# A helical minibinder against Nocardioides FlgN

The binder covers a patch of the Nocardioides flagellar protein FlgN formed by two helices and a loop near the N-terminus. Leucines and valines give the patch a nonpolar middle, and arginines and glutamates lie around it.

Target sequence: MHRVTEGVDVEGLSRVLWRERELLDALLYRVELEQLVLMSGSARWLARVSQDVEAVLTTLGETELLRAVVADEIGTAVGLAASPTLRALAERSDEPWATILAEHRDALLALTRTIAERADANRALIAAGHRATRATLLAATTGAAALADLQVQEAAYGSALGTSARVVRTSLGDFLR

The starting design, a minibinder of 79 residues, meets this surface with two helices of its own.

Starting sequence: SKAELRRIEELIRVLEKELREFKREKRSVKRELKRAKGVDPKGEETKEKEEKLEDTKDYIEVLKAALRILRKRRRRVLR

A model of the two together, with the target as the first chain:
């Protein structure tokens, strides 16, 4: 009678999607904190917040692998091709799961859009700070200690720029179509 | 194929890592629950930790199910 498969089912997928939403919320918080740090000009705190962002991105990537396995299994059971979209899974699910999955999709779309907007704004600030630090290094006539501090600052901005690019390239887009 | 096998083995490795991490989290939550029960067995903290423990157990079961699927696929590819 039921369309839900034994083993991995829509409830299990929903649990993974709640975890993804938690991780995206954590990422958003850290991206917003990064903006405050950038506005303060603190290279030390920038390095720390960038490391925190990187850690969340790693955990999110691992969770996305679990989601892919679970989604594929459910999709196969209901006759979908590999890598089904969340929309397609919701359309093939009975209530209340069709509604629950659609609500997950809406929330994930909103979170990823907000994160991308914040990360893009921060990227502009990071690039400007990196450029200014490099210009100061090129013009430097100061002592070795001041030069070392500028090199640390340049490294912090460079690392933050790389991490910011990873935030923009999250892989949820295809799943959320 | 050899490419398919490599992908399956990488997924297994990642999910086994997640499973170990969540089993560690489960043990931590169990300790917190024991402490909370010692203070107030019917308190809000105890109820909160009981719910967290149940959620953690349920997530572990999703991880285990996904690993069973991947291990079955690996066996079929090795044939």
């Amino acid at each position: 009678m039921h369309r839900v498969t034994e083993g991995v089912d829509v409830e299990g997928l929903s649990r993974v999607l709640w975890r993804e939403r938690e991780l995206l919320d954590a990422l958003l918080y850290r991206v917003e904190l990064e903006q405050l740090v950038l506005m303060s000009g603190s290279a030390r705190w920038l390095a720390r917040v960038s490391q925190d962002v990187e850690a969340v991105l790693t955990t999110l990537g691992e969770t996305e692998l679990l989601r892919a396995v679970v989604a594929d299994e459910i999709g196969t059971a209901v006759g979908l091709a590999a890598s089904p979209t969340l929309r397609a899974l919701a359309e093939r699910s009975d209530e209340p799961w069709a509604t629950i999955l659609a609500e997950h999709r809406d929330a994930l779309l909103a979170l990823t859009r907000t994160i991308a907007e914040r990360a893009d704004a921060n990227r502009a600030l990071i690039a400007a700070g990196h450029r200014a630090t490099r210009a100061t290094l090129l013009a430097a006539t100061t002592g070795a200690a001041a030069l070392a501090d500028l090199q640390v600052q340049e490294a912090a901005y460079g690392s933050a720029l790389g991490t910011s690019a990873r935030v923009v390239r999250t892989s949820l887009g295809d799943f959320l179509r | 194929s050899k490419a398919e096998l490599r992908r399956i083995e990488e997924l297994i490795r990642v999910l086994e890592k997640e499973l170990r991490e969540f089993k560690r989290e489960k043990r931590s939550v169990k300790r917190e629950l024991k402490r909370a029960k010692g203070v107030d067995p019917k308190g809000e903290e105890t109820k909160e930790k009981e719910e967290k423990l149940e959620d953690t157990k349920d997530y572990i079961e999703v991880l285990k199910a996904a690993l069973r699927i991947l291990r079955k696929r690996r066996r079929r590819v090795l044939r």

All structures and binding effects here, however plausible, are computed predictions rather than measurements. Each mutant is built on and compared with the baseline, the best design up to that point.

## 1. L15P

Compared with the baseline, the binder carrying L15P shows a large loss of predicted affinity. Binder Leu15, in helix 1, rests against target Leu66, whereas the mutant has no reliable bound arrangement. Proline removes much of that nonpolar side chain and lacks the backbone hydrogen that a helix uses for bonding, so both packing and helix shape probably suffer.

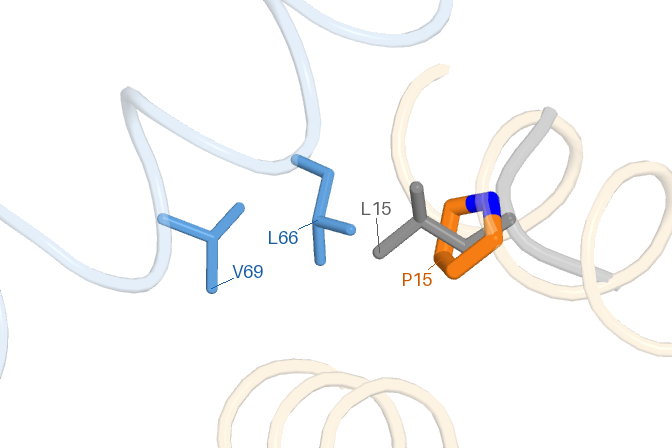
L15P is overlaid on the earlier design's pose, with the old side chain in gray, the new one in orange, and target Leu66 and Val69 in blue. Throughout, dashed lines are the polar contacts of just the one model drawn; a bond that most other predictions lack is treated as absent in the text.

## 2. A66E

The predicted grip of the A66E mutant loosens sharply. Binder Ala66, in helix 2, only grazes target Val8, Leu66 and Val69, and with glutamate there the binder cannot be placed with confidence. The larger side chain probably lacks room, and burying a charge among nonpolar residues may add to the cost.

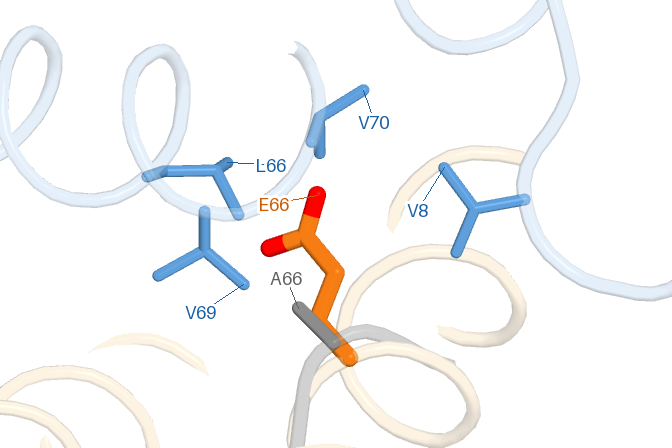
A66E is overlaid on the earlier design's pose beside target Val8, Leu66, Val69 and Val70.

## 3. A66I

Modelling suggests that A66I severely hinders recognition of the target. Isoleucine matches the nonpolar surroundings of binder Ala66, yet no convincing complex forms. Since a charged and a nonpolar replacement both fail, size is the likely shared cause: alanine's light contacts may mark a close approach with no space to fill.

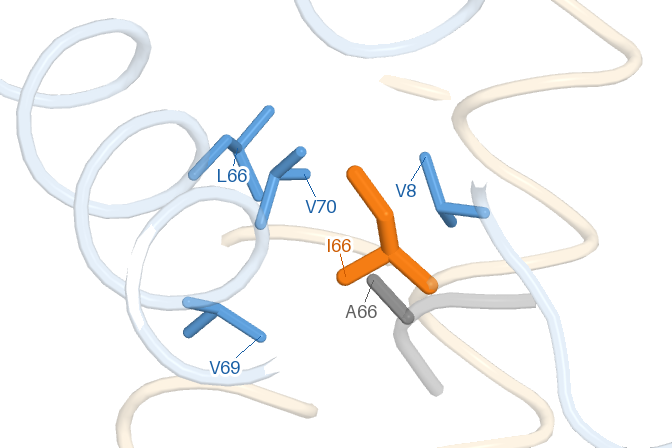
A66I is shown with target Val8, Leu66, Val69 and Val70.

## 4. L63A

Should L63A be made, recognition is expected to deteriorate greatly. Binder Leu63, in helix 2, lies against target Leu66, and shortening it leaves the binding position uncertain. Alanine favors helices, so lost nonpolar packing is a likelier explanation than a disturbed backbone.

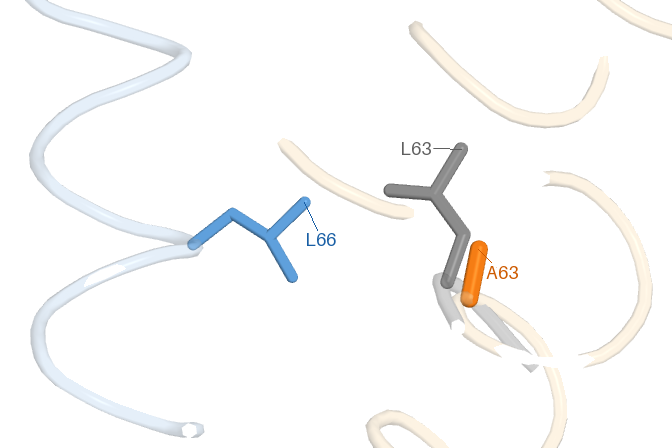
L63A is overlaid on the earlier design's pose next to target Leu66.

## 5. V14K

Of the baseline and the V14K mutant, the better predicted binder is the baseline, by far. Binder Val14, in helix 1, sits against target Glu62 and Leu65. Lysine could in principle pair with that glutamate, but no dependable complex emerges. The site appears to suit a compact side chain, and the starting design remains the baseline.

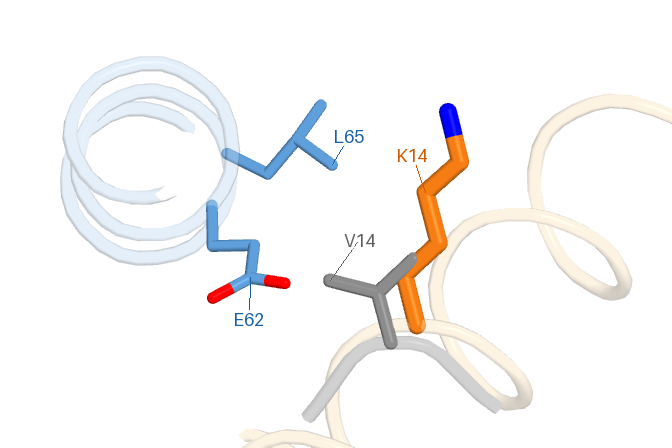
V14K is shown with target Glu62 and Leu65.

## 6. R73K

Relative to the baseline, the binder carrying R73K shows a gain in predicted affinity. Binder Arg73, in helix 2, forms a salt bridge with target Glu73, while the lysine keeps the positive charge but has no consistent partner in this mutant. The contacts do not explain the gain. R73K is carried forward.

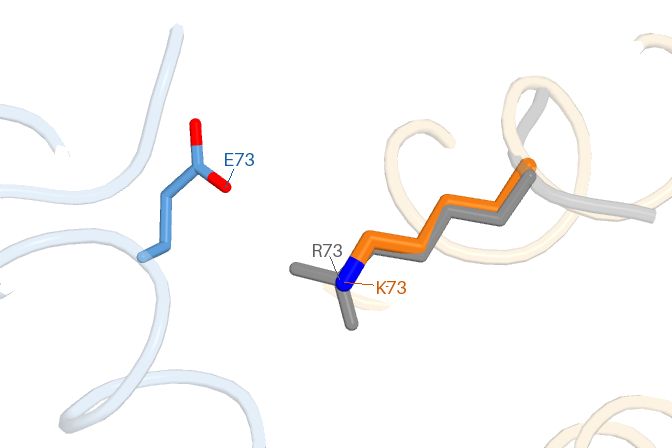
R73K is shown with target Glu73.

## 7. F22D

The modelled grip of the F22D mutant loosens. In the current baseline, binder Phe22 in helix 1 only brushes target Arg19. Aspartate makes a salt bridge with that arginine, but binder Tyr59 loses its packing against target Arg15. The new charge pair may be worth less than the lost packing and the cost of stripping water from the aspartate.

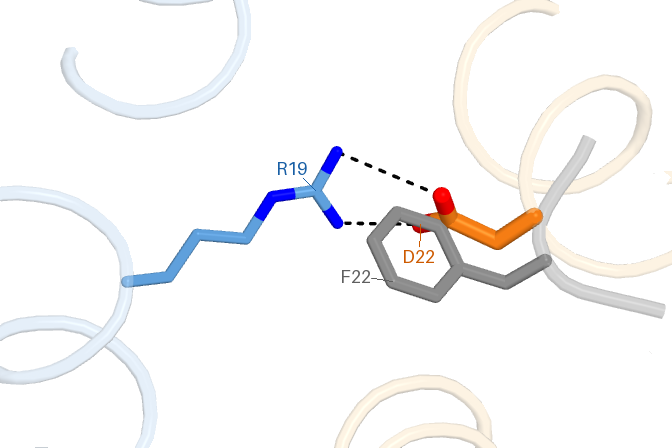
F22D is shown with target Arg19.

## 8. D58E

The model suggests that D58E hinders recognition. Binder Asp58, in helix 2, lies against target Arg15 and forms a salt bridge with it, and glutamate does the same. The contacts therefore offer no explanation, although the longer side chain may be costlier to hold in place.

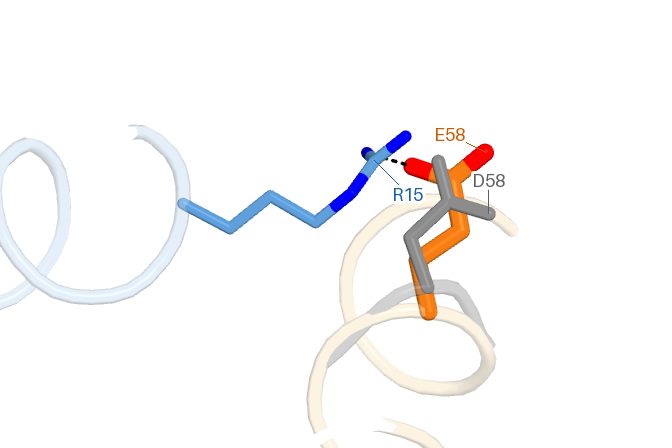
D58E is shown with target Arg15.

## 9. F22M

With F22M, recognition is predicted to improve. Methionine settles against target Arg19, which the phenylalanine scarcely reaches. Elsewhere, binder Asp55 gains packing with target Arg15, binder Tyr59 a hydrogen bond to target Thr63, and binder Val62 contact with target Val16. A close approach of like charges between binder Glu18 and target Glu62 also disappears.

A flexible nonpolar chain may follow the arginine's hydrocarbon stem better than a rigid ring or a short aspartate, letting both helices seat more closely. F22M joins R73K in the baseline.

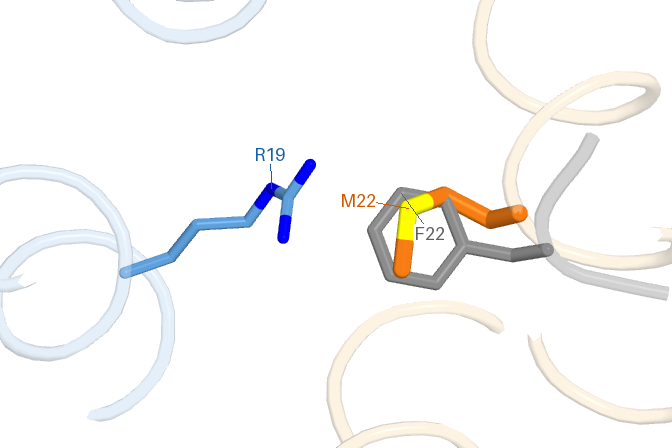
F22M is shown with target Arg19.

## 10. Y59I

Between the baseline and the Y59I mutant, the prediction strongly favors the baseline. Binder Tyr59, in helix 2, spans target Arg15, Val16, Arg19 and Leu66 and hydrogen-bonds to target Thr63. With isoleucine, no trustworthy bound position is found. Nonpolar character alone seems insufficient, since isoleucine has neither the broad ring nor the hydroxyl.

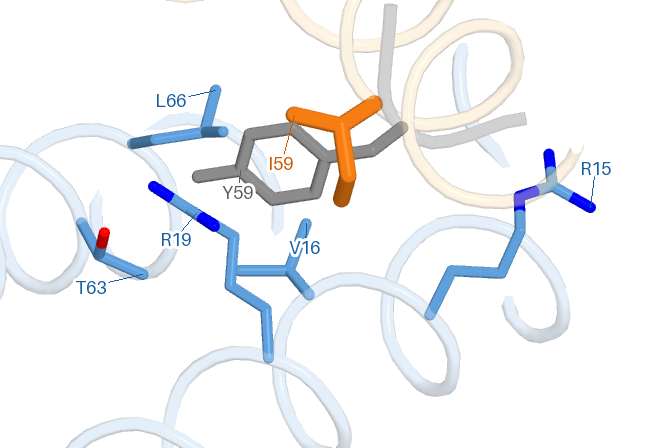
Y59I is shown with target Arg15, Val16, Arg19, Thr63 and Leu66.

## 11. L11K

Against the baseline, the binder carrying L11K shows a large gain in computed affinity. At this helix 1 position, both leucine and lysine lean on target Leu65, and in the mutant binder Leu15 reaches that residue too. Lysine's hydrocarbon stem may preserve the contact while its charged tip faces water, though the small change in contacts only partly accounts for so large a gain. L11K is kept alongside F22M and R73K.

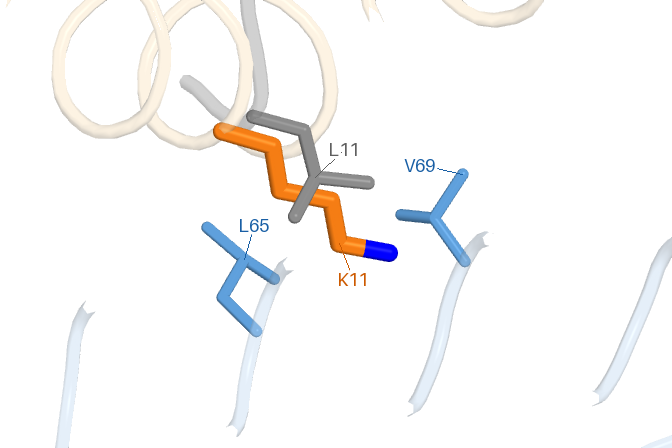
L11K is shown with target Leu65 and Val69.

## 12. V14Y

The V14Y mutant's predicted hold on the target weakens greatly. Tyrosine retains the contact that binder Val14 makes with target Leu65 but loses the one with target Glu62. Together with V14K, this suggests a space that fits valine and accommodates long or bulky side chains poorly.

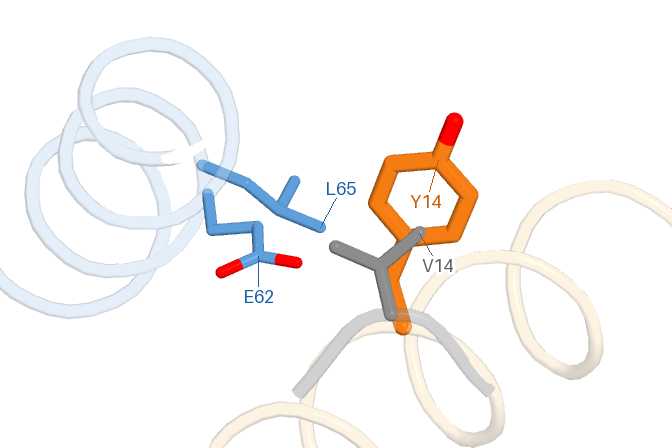
V14Y is shown with target Glu62 and Leu65.

## 13. R68K

Modelling suggests that R68K leaves recognition essentially unaffected. Binder Arg68, in helix 2, makes only glancing contact with target Glu6, and lysine makes no lasting contact. Binder Ala65 comes to rest against target Gly7, with no evident net benefit. Position 68 appears peripheral, and the baseline keeps arginine.

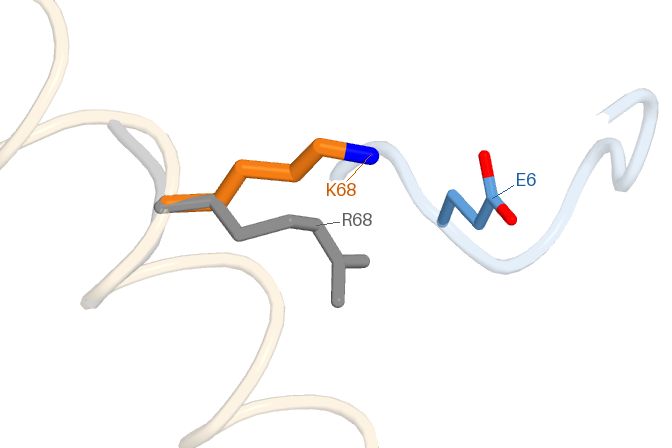
R68K is shown with target Glu6.

## 14. E18V

Should E18V be made, recognition is expected to continue much as before. Valine preserves the packing of binder Glu18, in helix 1, against target Glu62 but loses its hydrogen bond to target Thr63. Binder Met22 and Asp55 stop packing against target Arg19 and Arg15, respectively, and binder Tyr59 loses its own bond to target Thr63. Binder Ile69, however, gains contact with target Val69.

That contact and the removal of a negative charge near target Glu62 may offset the losses. The replacement is not retained.

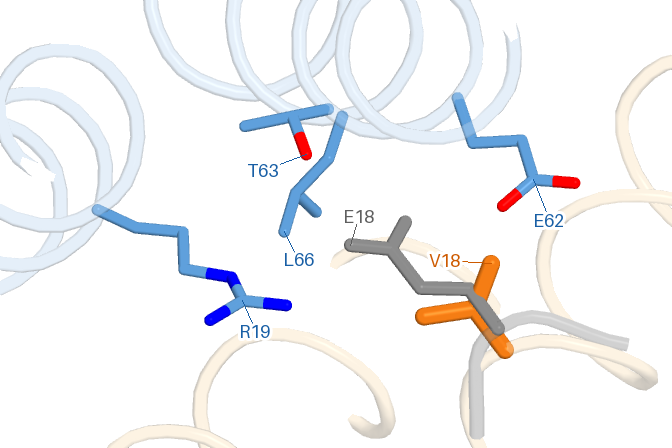
E18V is shown with target Arg19, Glu62, Thr63 and Leu66.

## 15. K17N

Of the baseline and the K17N mutant, neither is clearly the better predicted binder. The salt bridge from binder Lys17, in helix 1, to target Glu62 gives way to a hydrogen bond from asparagine. A neutral polar partner apparently serves about as well as a charged one. The baseline keeps lysine.

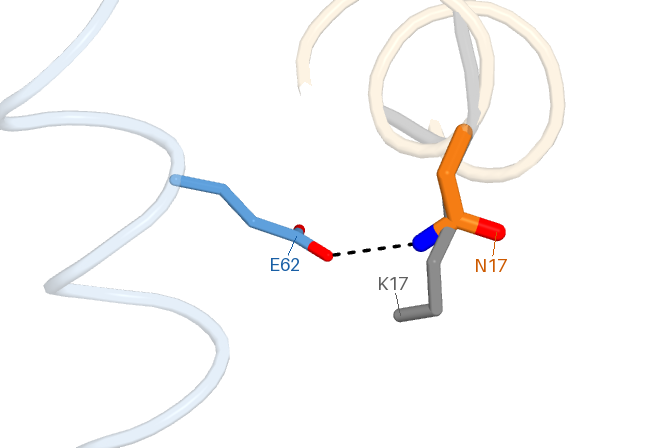
K17N is shown with target Glu62.

## The resulting design

The best design overall carries L11K, F22M and R73K. It is predicted to bind far better than the starting design, and its interface is modelled with confidence.

Final sequence: SKAELRRIEEKIRVLEKELREMKREKRSVKRELKRAKGVDPKGEETKEKEEKLEDTKDYIEVLKAALRILRKKRRRVLR

In this complex, binder Asp55, Lys72 and Lys73 form salt bridges with target Arg15, Glu6 and Glu73, respectively. The last is not consistently present when R73K is first made, so it is an uncertain explanation for that gain. Binder Asp58 still lies against target Arg15, now without a salt bridge.

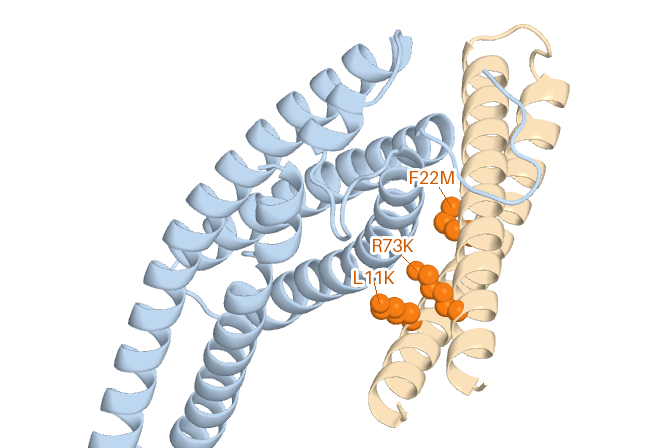
The whole final complex is shown with the target in pale blue, the binder in pale orange, and the side chains changed by L11K, F22M and R73K as orange spheres.

## What this target wants from a binder

The predictions favor a closely fitted nonpolar core over target Leu65 and Leu66. On the binder, this means a compact valine at 14, leucines at 15 and 63, and a small alanine at 66. Binder Tyr59 links that core to the target's arginines and adds a hydrogen bond to target Thr63.

Around the binder's core, they favor lysine over leucine at 11, methionine at 22, aspartate over glutamate at 58, and lysine over arginine at 73. Binder positions 17, 18 and 68 each tolerate the one alternative tried.

They disfavor proline at binder position 15, larger side chains at 14 or 66, and the smaller replacements tried at 59 and 63. They also caution against choosing by charge alone: opposite target Arg19, a methionine that packs is predicted to bind better than an aspartate that forms a salt bridge.